The target was holo-[acyl-carrier-protein] synthase from Chlamydia felis.

Target sequence: MQMAHIGTDIIEIARIRKAIETHNQRMLNKIFTKKEQEYCLRLTNPYPSFAARFAGKEAVAKALGTGIGKVIGWKDIEILTSPKQPKVHLPPRVYKELGISKVLLSISHSREYATAMAVALV

Starting nanobody (VHH), numbered sequentially along the chain: DVQLVESGGGLVQPGGSLRLSCAASESIANIVFLAWYRQGPGEQRELVAVIQGDELTNYADSVKGRFTISRDNAKNMVYLLMSNLRPEDTAVYYCNRPQSTPWGQGTQVTVSS

Predicted complex (target, then binder):
């Protein structure tokens, strides 16, 4: 039976919008990969998608037990679109060093909030 | 609030080209998302094109390959270059930031034989 660790996060979309307006494109480049930014731009309103991916990265880092920092940076967690659910791409070293076999992610948003839940399987 | 004023619309034949301009009342250098929208007769306003920073763009499927959004931060201008125009491109075109109000008066584009 596999052991699992869970991380969750919720964030106000308005907080992400204000951060983007204050810190401009430089913030987006520090937190999100180019692939993530391109996907978010394909949507009529990009802010919910950026907020959801921000919450997703936080949730993944919590599930891995590291937080965002020296071991895992923002762009080490890449959230890619797929037909059923988002896929989490992590560097191979993260899987080896933490003994993780798989990371699952679910993201959702309303008009005002984005939320994410991540499950790390050992 | 940044005020955005559209211009450059007009009457053009099918297959023709126009360049729309959007003049900003303040610096747009730090505005991440700028977009063009349009509203045809009896239709809802729809996103046409969006530019993020200086490089990333996206377009409605109906205009891909025919329209190009660009920005000139030094002149505080946003542009929409429209090529190979079709009658269904007839609309009032608006420039704005996503999720922002109020809307400007727009600029009318009419594509007719």
């Amino acid at each position: 039976m596999q052991m699992a660790h869970i991380g969750t996060d919720i964030i106000e979309i308005a907080r992400i919008r204000k951060a983007i307006e204050t810190h401009n494109q430089r913030m987006l480049n520090k937190i999100f990969t180019k692939k993530e930014q391109e996907y978010c731009l394909r949507l009529t309103n990009p802010y919910p998608s950026f907020a959801a991916r921000f919450a997703g990265k936080e949730a993944v880092a919590k599930a891995l037990g590291t937080g965002i920092g020296k071991v895992i940076g923002w762009k080490d967690i890449e959230i890619l679109t797929s037909p059923k659910q988002p896929k989490v791409h992590l560097p191979p070293r993260v899987y080896k060093e933490l003994g993780i076999s798989k990371v699952l992610l679910s993201i959702s948003h309303s008009r005002e909030y984005a939320t994410a839940m991540a499950v790390a399987l050992v | 609030d940044v005020q955005l004023v559209e211009s450059g619309g007009g009457l053009v034949q099918p297959g023709g080209s126009l360049r729309l301009s959007c003049a900003a009342s303040e610096s747009i250098a730090n505005i991440v998302f700028l977009a063009w929208y349009r509203q045809g007769p009896g239709e809802q306003r729809e996103l046409v094109a969006v530019i993020q920073g200086d490089e990333l763009t996206n377009y409605a499927d109906s205009v891909k390959g025919r329209f190009t959004i660009s920005r000139d931060n030094a002149k505080n201008m946003v542009y929409l270059l429209m090529s190979n125009l079709r009658p269904e491109d007839t609309a009032v075109y608006y420039c704005n930031r996503p999720q922002s109000t109020p809307w400007g008066q727009g600029t009318q584009v009419t594509v007719s034989s």

All structures described here were modeled, and the effects on binding are computed estimates that have not been tested by experiment.

## Design 1: Q52->N

The edit Q52->N, in CDR2 of the nanobody, was predicted to stabilize the complex. The glutamine had formed hydrogen bonds with target Q25 and Q37 and rested against L41. Asparagine, one methylene shorter, kept the bond to Q37 and lay against Q25. New contacts appeared around it: the backbone of binder G53 bonded to target Q25, binder D54 settled against the same residue, and binder F33 reached target L28. The shorter amide may have let CDR2 sit closer to the target helices. This design became the current lead.

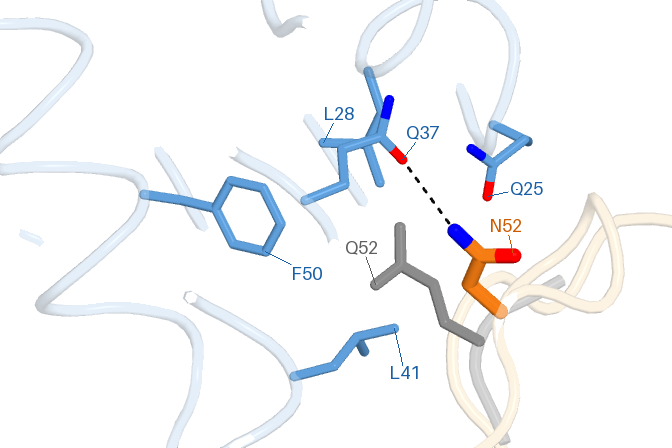
The Q52->N edit near target Q25, L28, Q37, L41 and F50, with the old side chain in gray, the new one in orange and target residues in blue. In every panel, a dashed line is a polar contact in that particular model; the description keeps to bonds found in a majority of the models.

## Design 2: G53->Y

With G53->Y in CDR2, predicted binding was much weaker than for the current lead. The glycine backbone had formed a hydrogen bond with target Q25, whereas the tyrosine variant could not be placed reliably on the target. A large ring probably did not fit where the loop approached so closely, and the edit was dropped.

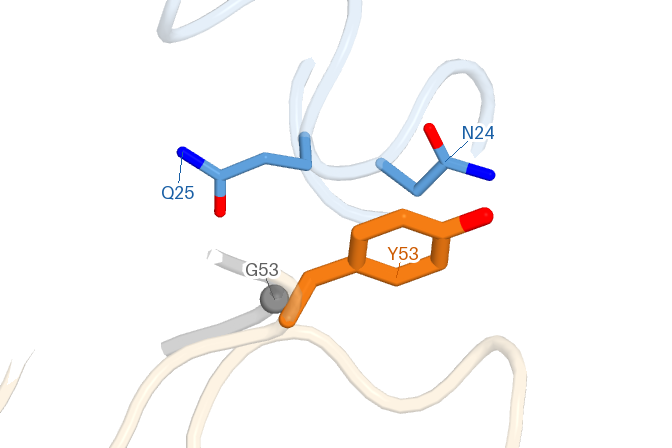
The G53->Y edit beside target N24 and Q25.

## Design 3: V32->K and F33->L

Two CDR1 edits, V32->K and F33->L, were together predicted to destabilize the complex severely. Binder V32 had nestled against target I20, N24 and Q25, while F33 had covered a largely hydrophobic patch formed by L28, L41, P46, Y47 and F50. The variant had no dependable binding orientation. Burying a charge and losing the aromatic ring could each have been costly, but their effects could not be separated. Neither edit was kept.

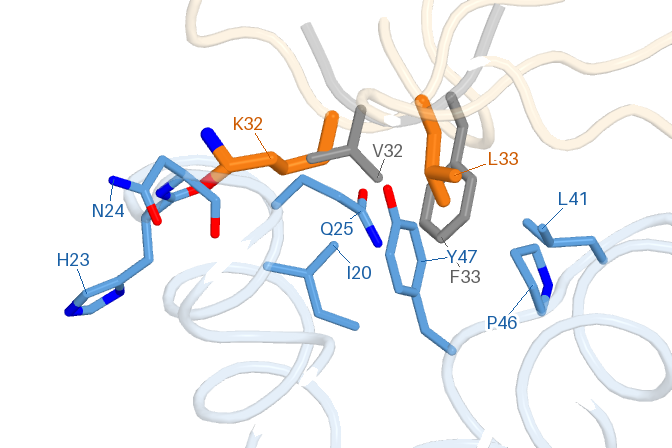
The V32->K and F33->L edits among target I20, N24, Q25, L41, P46 and Y47.

## Design 4: N52->S and G53->P

Combining N52->S with G53->P in CDR2 was expected to hurt binding greatly. In the current lead, binder N52 bonded to target Q37 and touched Q25, which also bonded to the G53 backbone. The model gave no trustworthy placement for the variant. Serine may have been too short to replace the amide, and proline both restricts the backbone and lacks an NH donor. Either could have been responsible, and both were discarded.

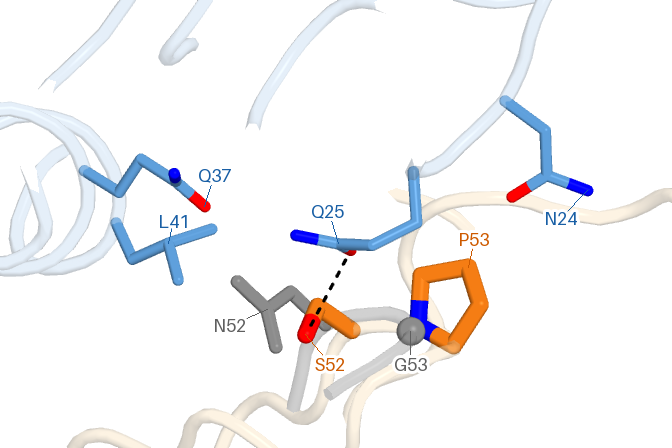
The N52->S and G53->P edits near target N24, Q25, Q37 and L41.

## Design 5: G53->S and N58->H

The CDR2 pair G53->S and N58->H gave weaker predicted binding. Serine still touched target Q25, but the backbone hydrogen bond made by glycine disappeared, as did the bond between binder N52 and target Q37. Histidine lay against target L41 and R42, just as asparagine had. The lost bonds suggested a disturbance around position 53, although neither edit was tested alone. The current lead was unchanged.

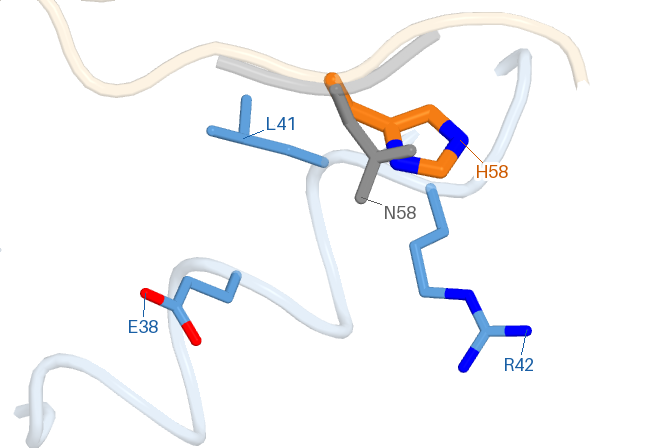
The N58->H edit beside target E38, L41 and R42.

## Design 6: P98->F

In CDR3, P98->F was predicted to destabilize the complex strongly. Proline had rested on target P46, and phenylalanine extended this contact to the adjoining loop residues T44 and N45. The wider contact did not explain the result, though the bulky ring may have been awkward to accommodate against that loop. The edit was not retained.

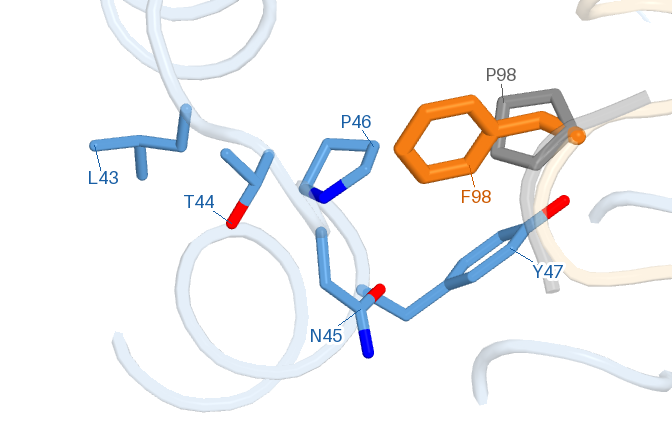
The P98->F edit next to target L43, T44, N45, P46 and Y47.

## Design 7: N58->H and S100->Y

Together, N58->H in CDR2 and S100->Y in CDR3 were expected to help binding. Histidine again preserved the contacts with target L41 and R42. Serine had only grazed target R17, whereas tyrosine lay against the helical residue E21 and formed a hydrogen bond with it, a pairing well suited to a phenolic hydroxyl and a carboxylate. Binder P98 meanwhile loosened its contact with target P46. The new interaction with E21 was a plausible source of the gain, but the comparison could not divide credit between the edits. Both were carried forward in the current lead.

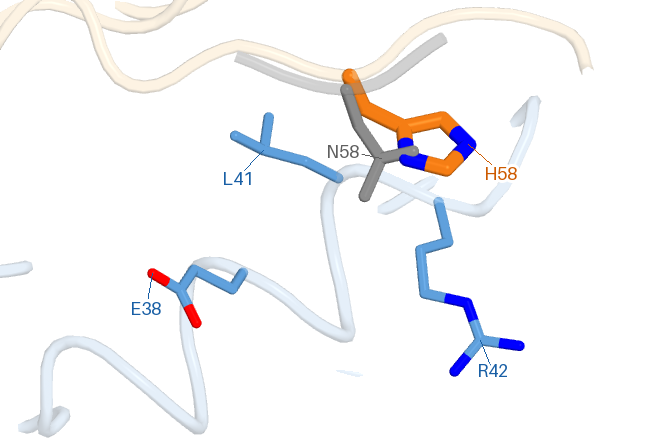
The N58->H edit with target E38, L41 and R42.

## Design 8: T57->N

Predicted binding was weaker after T57->N in CDR2. Both threonine and asparagine made only marginal contact with target L41, so the contacts offered no explanation. The β-branched threonine may have better supported the local backbone, and it stayed in the current lead.

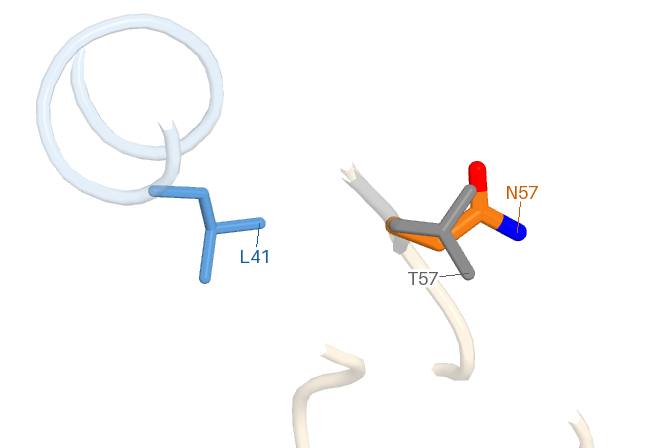
The T57->N edit near target L41.

## Design 9: Q99->H

The CDR3 edit Q99->H was predicted to destabilize the complex. Glutamine had formed a hydrogen bond with target N45, rested against N45 and Y47, and bonded through its backbone to R17. Histidine touched R17 and Y47 but made neither hydrogen bond. Its ring apparently could not reproduce the geometry of the flexible amide, and the edit was set aside.

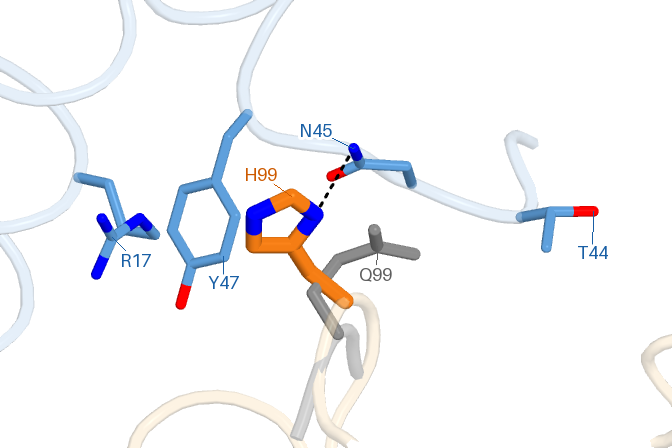
The Q99->H edit among target R17, T44, N45 and Y47.

## Design 10: N52->L

The edit N52->L in CDR2 was expected to hurt binding badly. Asparagine had formed a hydrogen bond with target Q37, and with leucine the nanobody could no longer be positioned with confidence. Leucine is similar in size, but its side chain cannot form hydrogen bonds, which suggested that this site between two target glutamines called for a polar group. Asparagine was retained.

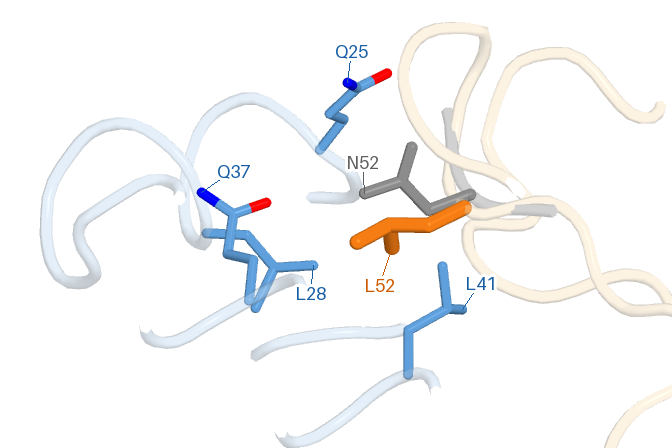
The N52->L edit near target Q25, L28, Q37 and L41.

## Design 11: R97->L and Y100->F

For the CDR3 edits R97->L and Y100->F, predicted binding was far weaker. Binder R97 had brushed target E21, while Y100 had lain against it and bonded to it. Neither replacement kept a persistent contact with the target, and binder Q99 lost its hydrogen bonds to R17 and N45. The pair removed both a positive charge and a hydroxyl near the glutamate, so the loss could not be assigned to either alone. Both edits were rejected.

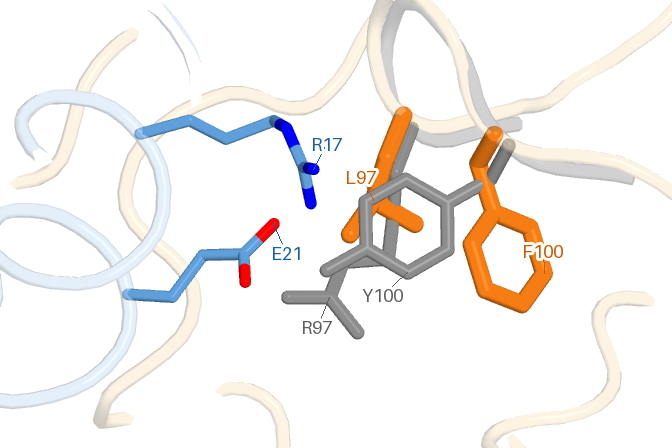
The R97->L and Y100->F edits beside target R17 and E21.

## Design 12: Y100->I

On its own, Y100->I in CDR3 was predicted to destabilize the complex. Isoleucine lost the hydrogen bond to target E21 and scarcely reached that residue, and the backbone bond from binder Q99 to target R17 also disappeared. Tyrosine therefore seemed both to engage E21 and to steady its neighbor, and it remained in the current lead.

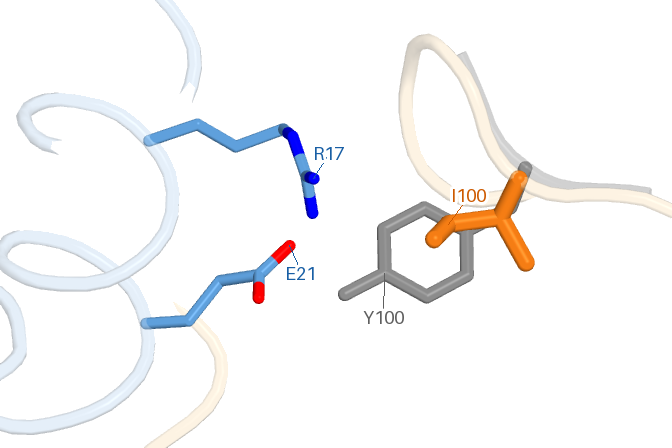
The Y100->I edit near target R17 and E21.

## Design 13: D54->S and Q99->R

The combination of D54->S in CDR2 and Q99->R in CDR3 was expected to hurt binding substantially. Serine preserved the aspartate's contact with target Q25 and its hydrogen bond to N29, and added a bond to Q25. Binder N52 and L56 also gained contacts with target Q25 and K34, respectively. Arginine, however, kept only a contact with target N45, losing both of the glutamine's hydrogen bonds and its contact with Y47, while binder Y100 no longer lay closely against target E21. The losses clustered in CDR3, where a positive charge near target R17 may have been unwelcome, but neither edit was isolated. The current lead stood.

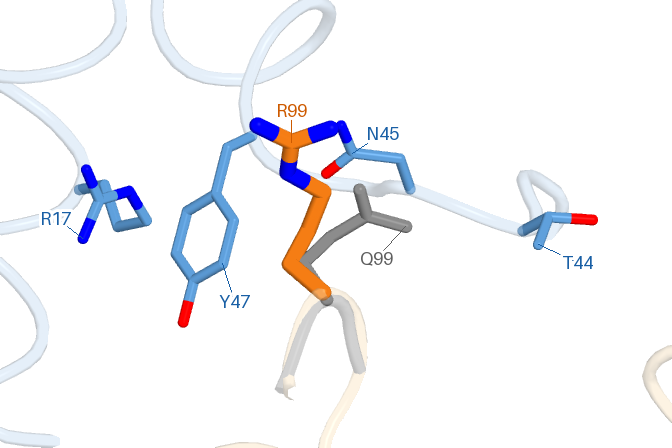
The Q99->R edit among target R17, T44, N45 and Y47.

## Design 14: V32->A

Trimming a CDR1 side chain with V32->A weakened predicted binding. Valine had touched target I20, N24 and Q25, whereas alanine reached only N24. Binder F33 picked up a contact with I20, and binder N52 gained contact and a hydrogen bond with Q25, but these apparently did not make up for the two missing methyl groups. Valine was kept.

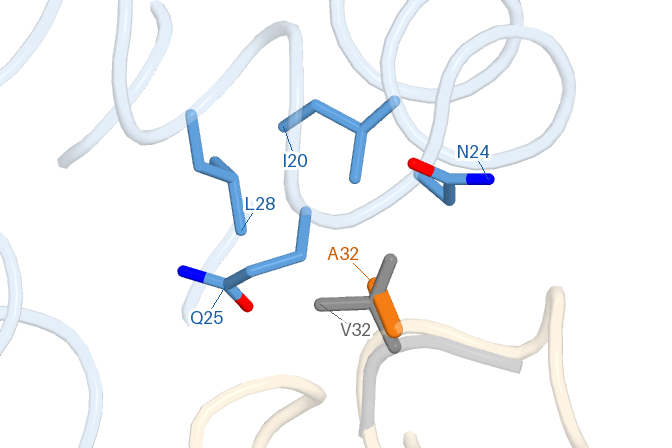
The V32->A edit beside target I20, N24, Q25 and L28.

## Design 15: T57->S and Y100->D

The edits T57->S in CDR2 and Y100->D in CDR3 were jointly predicted to destabilize the complex. Serine, like threonine, only skimmed target L41. Aspartate gave up the tyrosine's interactions with target E21 and made slight contact with R17, despite gains elsewhere between binder N52 and target Q25 and between binder P98 and target P46. A short acidic side chain would be a poor partner for glutamate, although the edit at position 57 may also have contributed. Neither was carried forward.

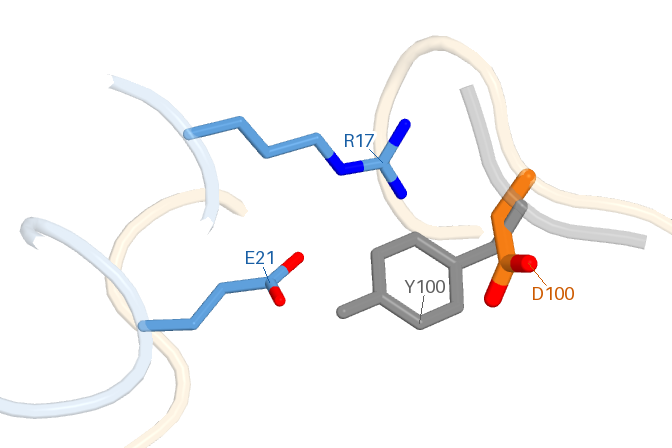
The Y100->D edit with target R17 and E21.

## Design 16: Y100->L

With Y100->L in CDR3, predicted binding fell sharply. Leucine made no lasting contact with the target, so the interactions with E21 were lost, and binder Q99 lost its hydrogen bonds to both R17 and N45. Isoleucine had spared the bond to N45, which may explain its smaller penalty. Hydrophobic bulk alone seemed unable to replace tyrosine, and the edit was dropped.

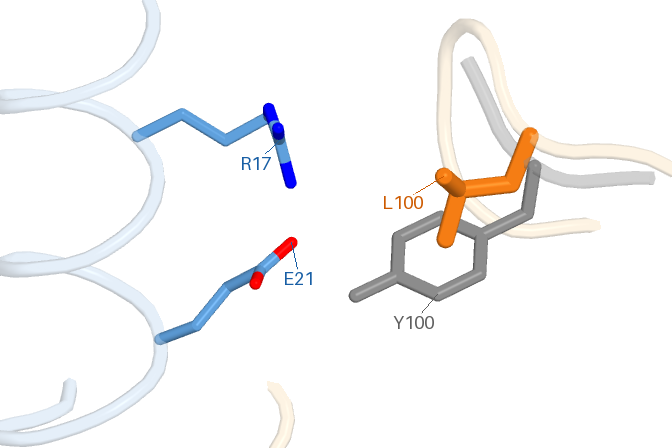
The Y100->L edit near target R17 and E21.

## Design 17: P98->I

The CDR3 edit P98->I was expected to help binding. In the current lead, proline made only glancing contacts with target R17, T44, P46 and Y47. Isoleucine sat firmly against P46, at the start of a target helix. A medium-sized aliphatic side chain may have matched this nonpolar ring better than the bulkier phenylalanine did, although phenylalanine had been tried in an earlier background. The edit was kept.

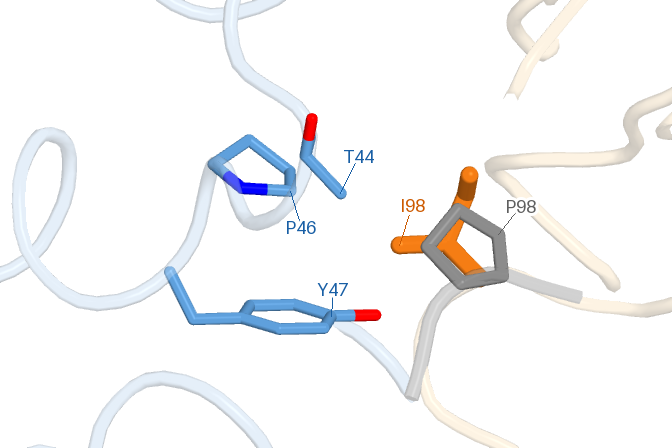
The P98->I edit beside target T44, P46 and Y47.

## The resulting nanobody

Design 17 was the best overall. It carried Q52->N, N58->H, P98->I and S100->Y, had a confidently modeled interface, and was predicted to bind much more strongly than the starting nanobody.

Final sequence: DVQLVESGGGLVQPGGSLRLSCAASESIANIVFLAWYRQGPGEQRELVAVINGDELTHYADSVKGRFTISRDNAKNMVYLLMSNLRPEDTAVYYCNRIQYTPWGQGTQVTVSS

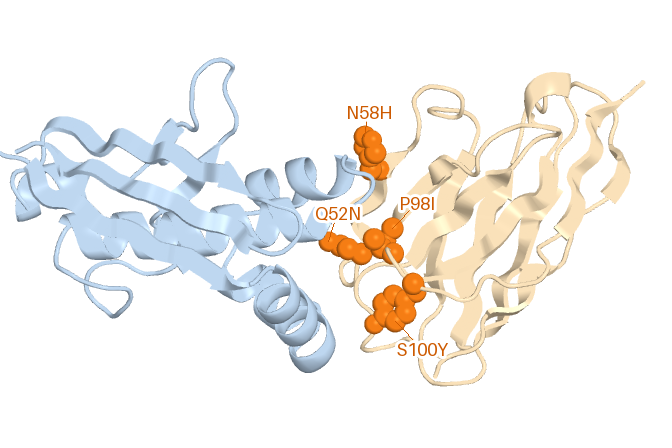
The final complex, with the target in pale blue, the binder in pale orange and the side chains that differ from the start as orange spheres.

The predictions favored a hydrophobic center bordered by well-placed hydrogen bonds. In CDR1, the ring of binder F33 covered target L28, L41, P46, Y47 and F50, while V32 filled the space by I20, N24 and Q25 better than alanine did. Binder V50, L56 and H58 surrounded target L41, and I98 added an aliphatic contact with P46.

At the polar border, the models favored a short amide at binder position 52, which bonded to target Q25 in the final design and to Q37 in earlier leads, and glycine at 53 for a close backbone approach to Q25. Binder N30 and D54 bonded to target N24 and N29, respectively. In CDR3, glutamine was preferred at 99 for its bonds to target R17 and N45, and tyrosine at 100 for its ring and hydroxyl against E21.

The predictions argued against leucine at binder position 52, bulk at 53, asparagine at 57, phenylalanine at 98, histidine at 99 and aliphatic residues at 100. Added contacts were no assurance of stronger predicted binding, particularly when the hydrogen bonds made by CDR3 were lost.